Q: The target is ThiS, a bacterial sulfur carrier protein: MMQITVNGTVTKIPENLSMTELLEQLDLLGKRLAVEVNAELVPRSRFDEHRLAVDDQVEIIHAVGGG

The starting binder is an antibody Fv: VH: EVQLVQSGAEVKKPGASVKVSCKASGYYFDLFNMHWVRQAPGQGLEWIGGIQIVLGEPIYRRKFQGRVTMTADTSTSTVYMELSSLRSEDTAVYYCARGLNNALDYWGQGTLVTVSS VL: DVQVTQSPSSLSASVGDRVTITCRSSQSTYDEYGDNKFSWYLHKPGKAPQLLIYEASTRASGVPDRFSGSGSGTDFTLTISSLQPEDFATYYCMQKDDDLLTFGQGTKVEIK

The predicted pose of the binder on its target:
């Protein structure tokens, strides 16, 4: 088990979780959103291979809800 | 072992509020949505709403908008549902249920809320 | 709003019978990822509901293989191939549309 931060909230996750898996668990996969990790954009094409690391700062930005 | 344990039965008068808790264990609480479903006597299951735990973002069925509040406390792995301005038709068993795979895979034992004068 | 119509509302059956319950949705359950956002539940008085089938046709863990789900788009079916004494219960279908969940009105399966 490891910790990350999602939109400012400390979140406990399993080891070796991909961005795709995180978004699936959160029921956000398929929504219009942007993801930054440590202030760097993670493009959707890289979600499957991006592995989360201890203390990552994840920001999920909802494009539709913000419009 | 996934478990959802709800607070005990409540008796309320019309116009009051009720707050039901649902304590989760046996899984990564932060990663899942939690939903609330009720069943009034002689009726079917009725979805009330759900909350995205880590984002704290609730979504409510329109009929409950303005009367229901769902919150989560990640430090205690507990979700709360508060229903205000109670009416007799709110008498029901209220269930919390975990969301996964576009379904509700684990359910709490239910909390009877009785609204009577 | 999505409407989910479940039929029949009740039925009487004997142990060993094949039982079929249907649900029809006013809107397709597919999303752009090909997922069927449709599930089936068993509910007995005094107990919590139990997930039987998710994503239209996948049995949940521990659910006997006499339960099967089928269908796509707007029409979905739950089949119990050989009814057992523990299967007398009320069954519900549920559709997820975007973030909103809608249950069918239920089918009570009673002993004949």
């Amino acid at each position: 088990m490891m910790q990350i931060t999602v939109n400012g909230t400390v979140t406990k996750i399993p080891e070796n979780l991909s961005m795709t898996e995180l978004l699936e668990q959160l029921d956000l996969l398929g929504k219009r959103l942007a993801v930054e990790v440590n202030a760097e954009l993670v493009p959707r094409s890289r979600f499957d291979e991006h592995r989360l690391a201890v203390d990552d700062q994840v920001e999920i930005i909802h494009a539709v809800g913000g419009g | 072992e996934v478990q959802l344990v709800q607070s005990g039965a409540e008796v309320k008068k019309p116009g009051a509020s009720v707050k039901v808790s649902c304590k989760a264990s046996g899984y990564y609480f932060d990663l899942f949505n939690m939903h609330w479903v009720r069943q009034a006597p002689g009726q079917g299951l009725e979805w009330i709403g759900g909350i995205q735990i880590v984002l704290g973002e609730p979504i409510y069925r329109r009929k409950f908008q303005g009367r229901v509040t769902m919150t989560a406390d990640t430090s205690t792995s507990t979700v709360y549902m508060e229903l205000s301005s109670l009416r007799s038709e709110d008498t029901a068993v209220y269930y919390c249920a975990r969301g996964l795979n576009n379904a509700l895979d684990y359910w709490g034992q239910g909390t009877l809320v009785t609204v009577s004068s | 709003d999505v409407q989910v119509t479940q039929s029949p509302s009740s039925l009487s059956a004997s142990v060993g019978d094949r039982v079929t319950i249907t649900c029809r949705s006013s809107q397709s359950t597919y999303d752009e990822y090909g997922d069927n956002k449709f599930s089936w539940y068993l509910h007995k008085p005094g107990k919590a509901p139990q997930l039987l089938i998710y994503e239209a046709s996948t049995r949940a863990s521990g659910v006997p293989d006499r339960f099967s789900g089928s269908g796509s788009g707007t029409d979905f079916t739950l089949t119990i191939s050989s009814l057992q004494p523990e299967d007398f219960a009320t069954y519900y279908c549920m559709q997820k549309d975007d973030d909103l969940l809608t249950f069918g009105q239920g089918t009570k399966v009673e002993i004949k």

Where do they meet?

A: The site spans target strands, a helix and nearby loops. Numbering each chain sequentially, VH loops cover a largely hydrophobic patch around target Ile13, Pro14 and Leu26, while VL forms salt bridges with target Asp27 and Lys31. All structures and binding outcomes here are computed predictions, not measurements.

Q: Does VH Val54Leu make the starting design a weaker binder?

A: No, it is predicted to be far stronger, and it becomes the incumbent. In CDR-H2, leucine keeps valine's packing against target Thr9, Thr11 and Leu26 and also reaches Val6, though a backbone hydrogen bond to Thr9 goes. VH Asp30 and Leu31 gain hydrogen bonds to target Thr11 and Leu26, respectively. The longer side chain probably fills the patch better.

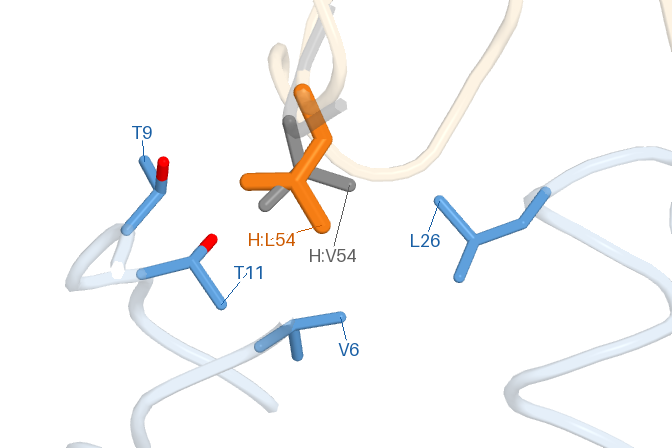
VH Val54Leu, with the old side chain gray, the new one orange, and target Val6, Thr9, Thr11 and Leu26 blue. Only one of the repeated predictions is pictured each time, with dashes for its possible hydrogen bonds; the discussion ignores those that don't recur across predictions.

Q: Does VH Leu100Ile + Asn102Phe make the association less stable?

A: Yes, predicted stability falls, so the incumbent stays. In CDR-H3, Leu100 rests against target Gln25, whereas isoleucine only grazes Glu24. VH position 102 trades a marginal contact with target Asp27 for one with Leu29. Neither new side chain appears well seated, but their effects cannot be separated.

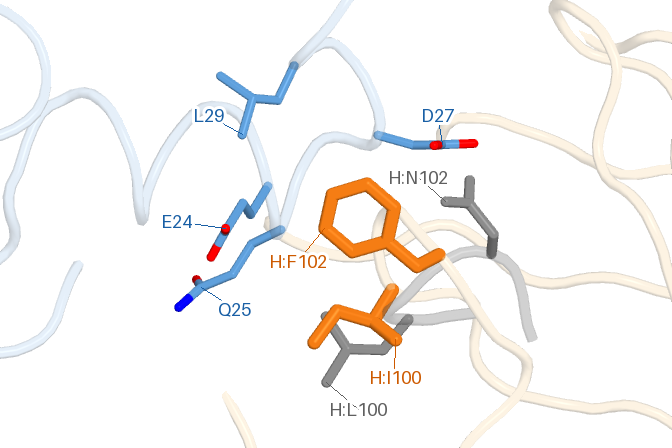
VH Leu100Ile + Asn102Phe beside target Glu24, Gln25, Asp27 and Leu29.

Q: How does VH Tyr28Phe + Leu100Tyr bind compared with the incumbent?

A: More tightly in the model, and both mutations carry forward. In CDR-H1, Phe28 covers target Met1, Lys12, Ile13 and Pro14 just as tyrosine does. VH Tyr100 keeps the contact with target Gln25, while VL Tyr33 loses one with target Arg44. These contacts do not explain the gain.

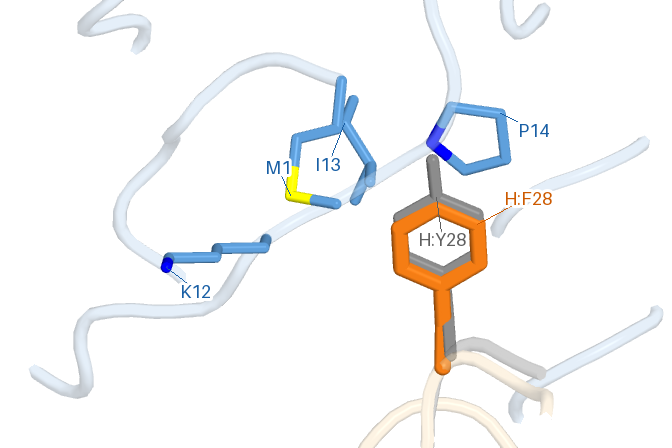
VH Tyr28Phe with target Met1, Lys12, Ile13 and Pro14.

Q: Is VH Leu31Phe a help, a hindrance or neither?

A: A large predicted hindrance, so it is dropped. Leu31 in CDR-H1 lies against target Ile13 and Gln25, its backbone hydrogen-bonded to that of Leu26. Phenylalanine touches all three but loses the bond. The binder shifts, and VH Phe28 leaves target Met1, Ile13 and Pro14, suggesting that the new ring is too bulky.

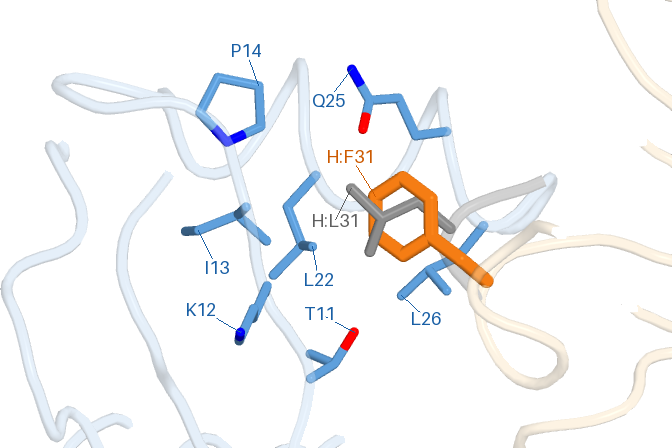
VH Leu31Phe among target residues including Ile13, Gln25 and Leu26.

Q: By your best estimate, does VH Phe28Leu strengthen, weaken or preserve binding?

A: It is expected to weaken it greatly, so Phe28 stays. Leucine meets target Thr11 instead of Met1, Lys12, Ile13 and Pro14, and the hydrogen bonds from VH Asp30 and Leu31 disappear. The ring may help hold CDR-H1 in place.

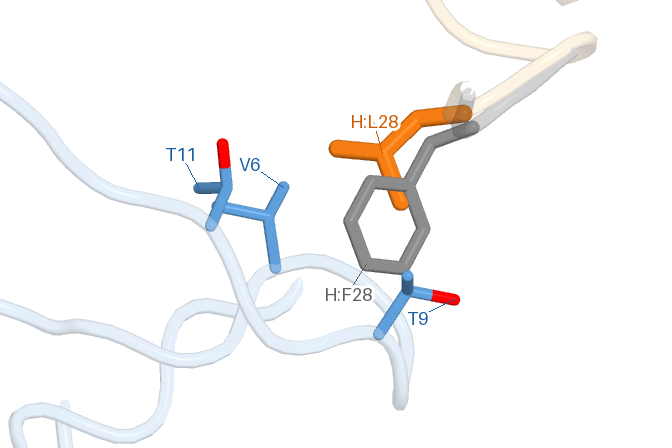
VH Phe28Leu near target Val6, Thr9 and Thr11, with the old binder laid onto the new pose.

Q: Does VH Phe32Trp + Asn33Tyr make a weaker binder?

A: Yes, a far weaker one by prediction, and the incumbent stands. In CDR-H1, tryptophan keeps phenylalanine's contact with target Gln25, but tyrosine replaces a hydrogen bond to target Asp27 with simple packing. VH Gln52 also loses its hydrogen bond to the target Leu26 backbone. Crowding by either larger residue could be responsible.

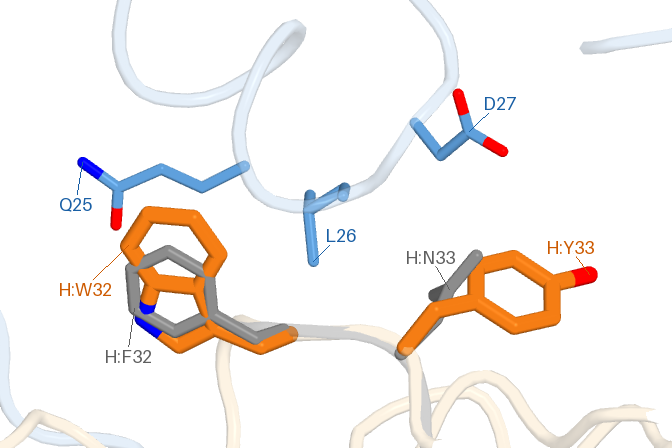
VH Phe32Trp + Asn33Tyr with target Gln25, Leu26 and Asp27.

Q: Is the association less stable with VH Phe28Ser + Phe32His?

A: Yes, the modelled association is much less stable, so neither is kept. Serine only skims target Met1 and Lys12, and histidine hardly reaches Gln25. VH Leu31 and Tyr100 also lose their packing against target Gln25. Replacing both phenyl rings with polar groups probably removes too much hydrophobic surface.

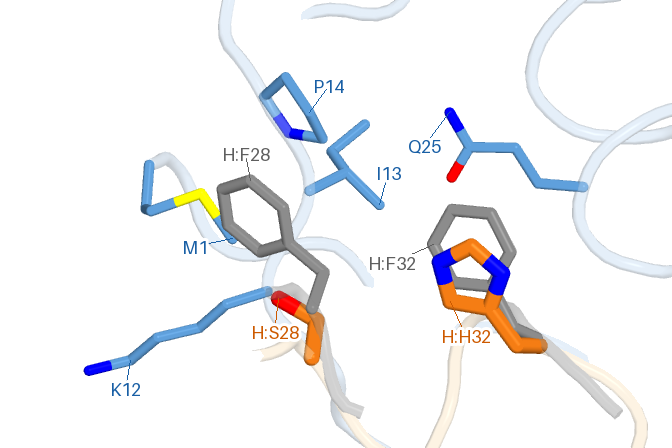
VH Phe28Ser + Phe32His with target Met1, Lys12, Ile13, Pro14 and Gln25.

Q: Describe how the VH Leu54Val candidate binds relative to the incumbent.

A: Far more weakly, by prediction, so leucine remains. Valine still touches target Thr9 and Thr11 but falls short of Val6 and Leu26. VH Asp30 switches its hydrogen bond from target Thr11 to the Lys12 backbone. As in the opposite swap, leucine's reach seems to matter.

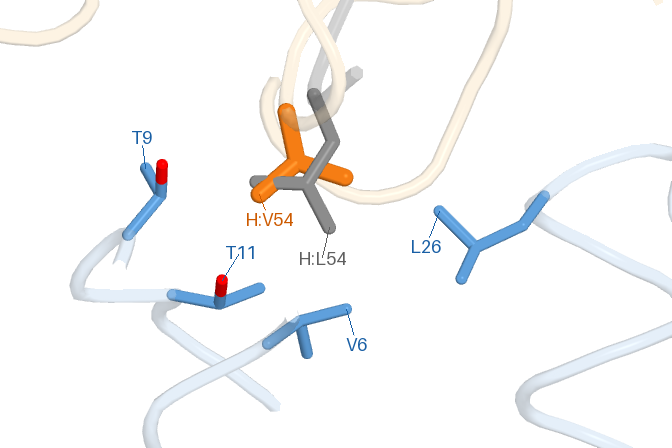
VH Leu54Val with target Val6, Thr9, Thr11 and Leu26.

Q: What is your verdict on VL Glu32His: help, hindrance or neither?

A: Neither, really: predicted binding is about the same, and the incumbent stays. This CDR-L1 glutamate only brushes target Gly30, and histidine makes no lasting contact, so there seems little to lose.

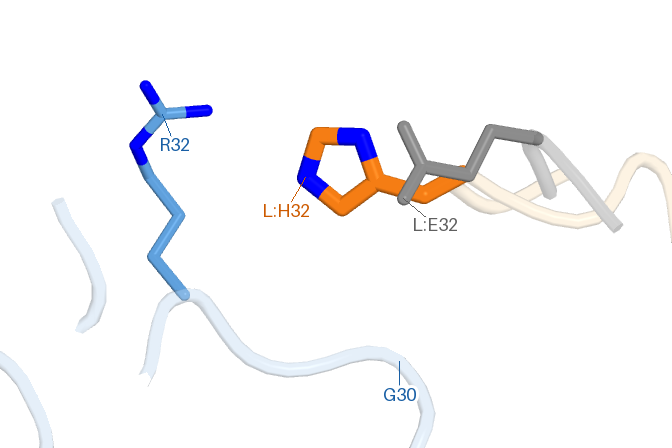
VL Glu32His near target Gly30 and Arg32.

Q: Would you expect VH Asn101Lys + VL Gly34Tyr to strengthen, weaken or preserve binding?

A: Strengthen it, by this prediction, and the candidate becomes the incumbent. Neither original residue holds a steady contact. Now Lys101 in CDR-H3 lies against target Glu24, while Tyr34 in CDR-L1 hydrogen-bonds to that glutamate and packs against it and target Leu29. VH Tyr100 reaches it too. A positive charge and a hydroxyl plausibly suit this acidic helix residue, despite VL Glu55 now sitting close, but neither mutation can take sole credit.

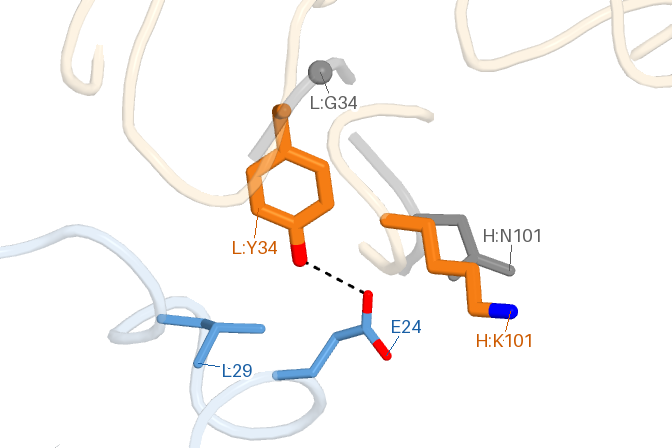
VH Asn101Lys + VL Gly34Tyr with target Glu24 and Leu29.

Q: Is the binder weaker with VH Leu31Gln + Tyr100Asn?

A: Yes, far weaker in the model, so both are discarded. Glutamine hydrogen-bonds to target Thr11, Gln25 and the Lys12 backbone, but gives up the Ile13 packing and the Leu26 backbone bond. Asparagine loses tyrosine's contacts with target Glu24 and Gln25, and VH Phe28 slips off target Ile13 and Pro14. The new hydrogen bonds apparently cannot repay the lost packing.

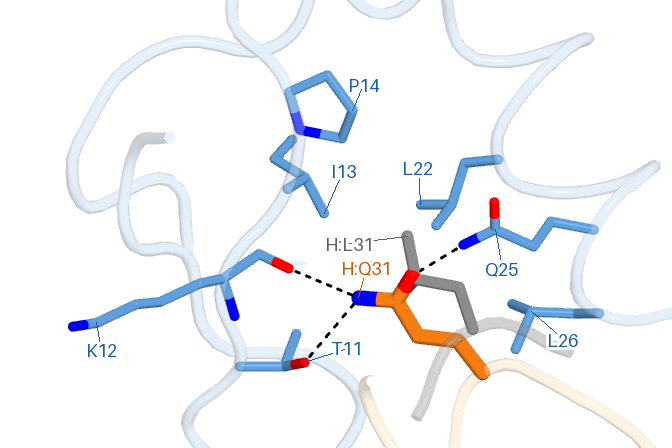
VH Leu31Gln among target residues including Thr11, Lys12, Ile13, Gln25 and Leu26.

Q: Does VH Phe28Leu + Asn33Tyr destabilize the association?

A: Yes, computed stability drops, and the incumbent holds. This time leucine retains the ring's partners, target Met1, Lys12, Ile13 and Pro14, so it does not always dislodge the loop. Tyrosine again forfeits the hydrogen bond to target Asp27, and VH Gln52 again loses its bond to target Leu26. That repetition suggests a cost from Asn33Tyr, though it is not tested alone.

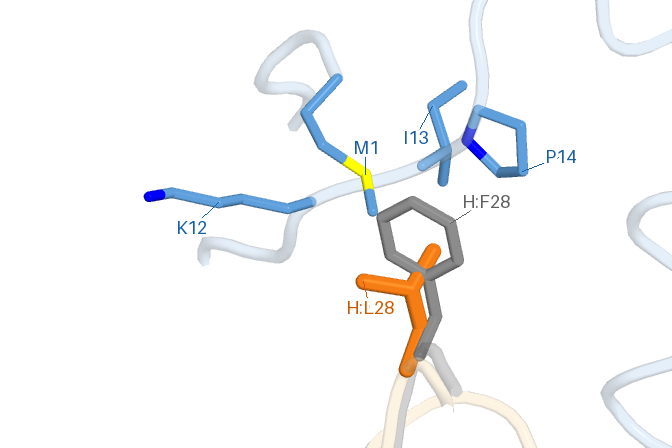
VH Phe28Leu with target Met1, Lys12, Ile13 and Pro14.

Q: How does binding by VL Asn36Asp + Asp98Ser compare with the incumbent's?

A: It is predicted to be about equal, and the pair is not adopted. Position 36 in CDR-L1 has no steady target contact either way. Serine in CDR-L3 removes a salt bridge to target Lys31, perhaps tolerated because VL Asp99 also pairs with that lysine.

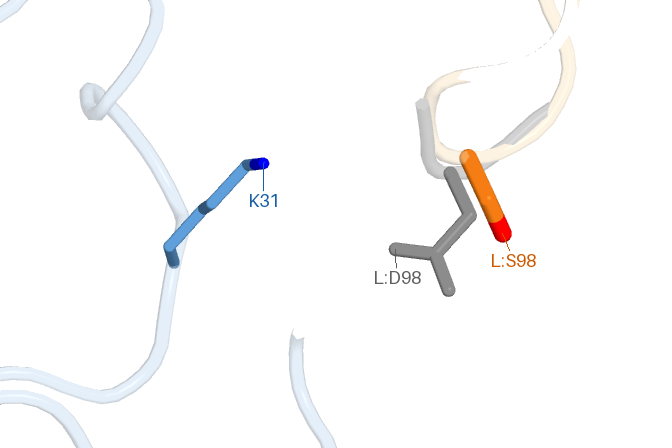
VL Asp98Ser beside target Lys31.

Q: Does VH Tyr100Ala help, hinder or do neither?

A: It hinders predicted binding, so tyrosine stays. Alanine reaches neither target Glu24 nor Gln25. Target Glu24 also loses its packing with VH Lys101 and its hydrogen bond with VL Tyr34, suggesting that the ring supports its neighbours as well as covering the helix.

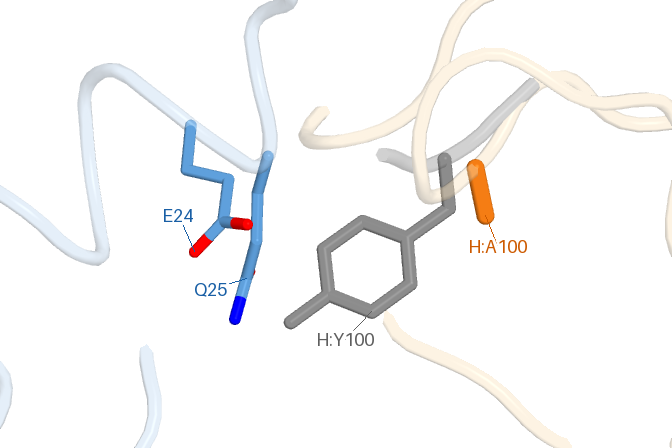
VH Tyr100Ala with target Glu24 and Gln25.

Q: What is your estimate for VH Leu54Phe + VL Glu32Asp: is binding strengthened, weakened or preserved?

A: Weakened, by prediction, so the incumbent remains. Phenylalanine keeps target Val6 and Leu26 but loses Thr9 and Thr11, and VH Leu55 leaves target Asn7. The VL mutation removes only a glancing contact with target Arg44. A poorly fitting ring is the likelier cause, although the pair leaves that unproven.

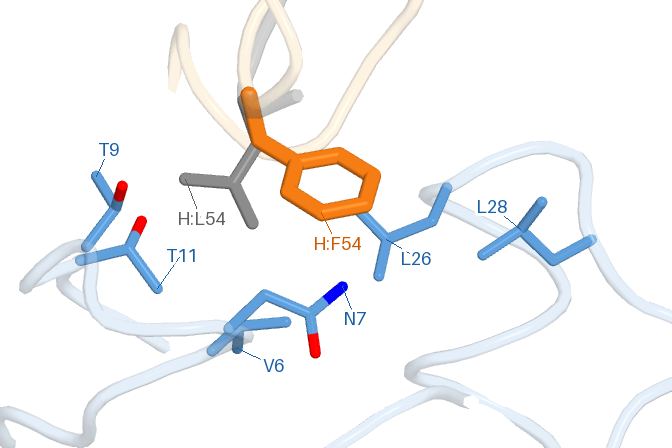
VH Leu54Phe with target Val6, Asn7, Thr9, Thr11, Leu26 and Leu28.

Q: Which design is best overall?

A: The one carrying VH Tyr28Phe + Val54Leu + Leu100Tyr + Asn101Lys and VL Gly34Tyr. It is predicted to bind far better than the start, with a confidently modelled interface. Its sequence is: VH: EVQLVQSGAEVKKPGASVKVSCKASGYFFDLFNMHWVRQAPGQGLEWIGGIQILLGEPIYRRKFQGRVTMTADTSTSTVYMELSSLRSEDTAVYYCARGYKNALDYWGQGTLVTVSS VL: DVQVTQSPSSLSASVGDRVTITCRSSQSTYDEYYDNKFSWYLHKPGKAPQLLIYEASTRASGVPDRFSGSGSGTDFTLTISSLQPEDFATYYCMQKDDDLLTFGQGTKVEIK

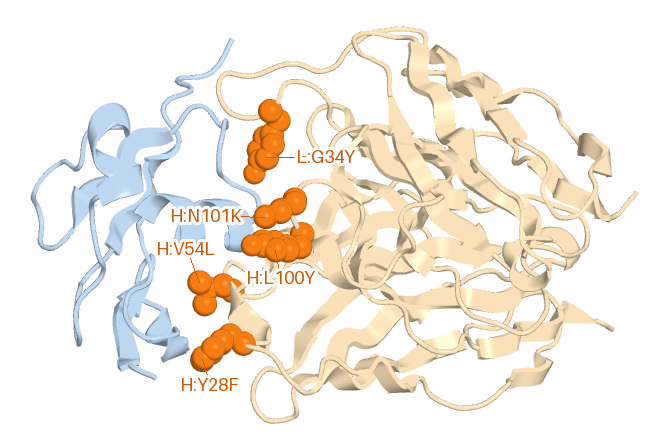
The final complex, with the target pale blue, the binder pale orange and side chains differing from the start as orange spheres.

Q: What does this target want from a binder?

A: The predictions favor closely fitted hydrophobic side chains. Leucine suits VH 54, spanning target Val6, Thr9, Thr11 and Leu26, and VH 31, against target Ile13 and Gln25. Phenylalanine suits VH 28, over target Met1, Lys12, Ile13 and Pro14. At the target helix they favor VH Tyr100 against Glu24 and Gln25, joined by VH Lys101 and VL Tyr34, whose benefit is seen only as a pair.

With less certainty, they favor keeping VH Phe32 against target Gln25, and the hydrogen bonds from VH Asn33 and Gln52 to target Asp27 and Leu26. VL 32, 36 and 98 look more tolerant. The changes to avoid are shortening VH 54, shrinking the rings at VH 28 or 100, putting a ring at VH 31 and probably at VH 33 or 54, and trading snug packing for extra hydrogen bonds.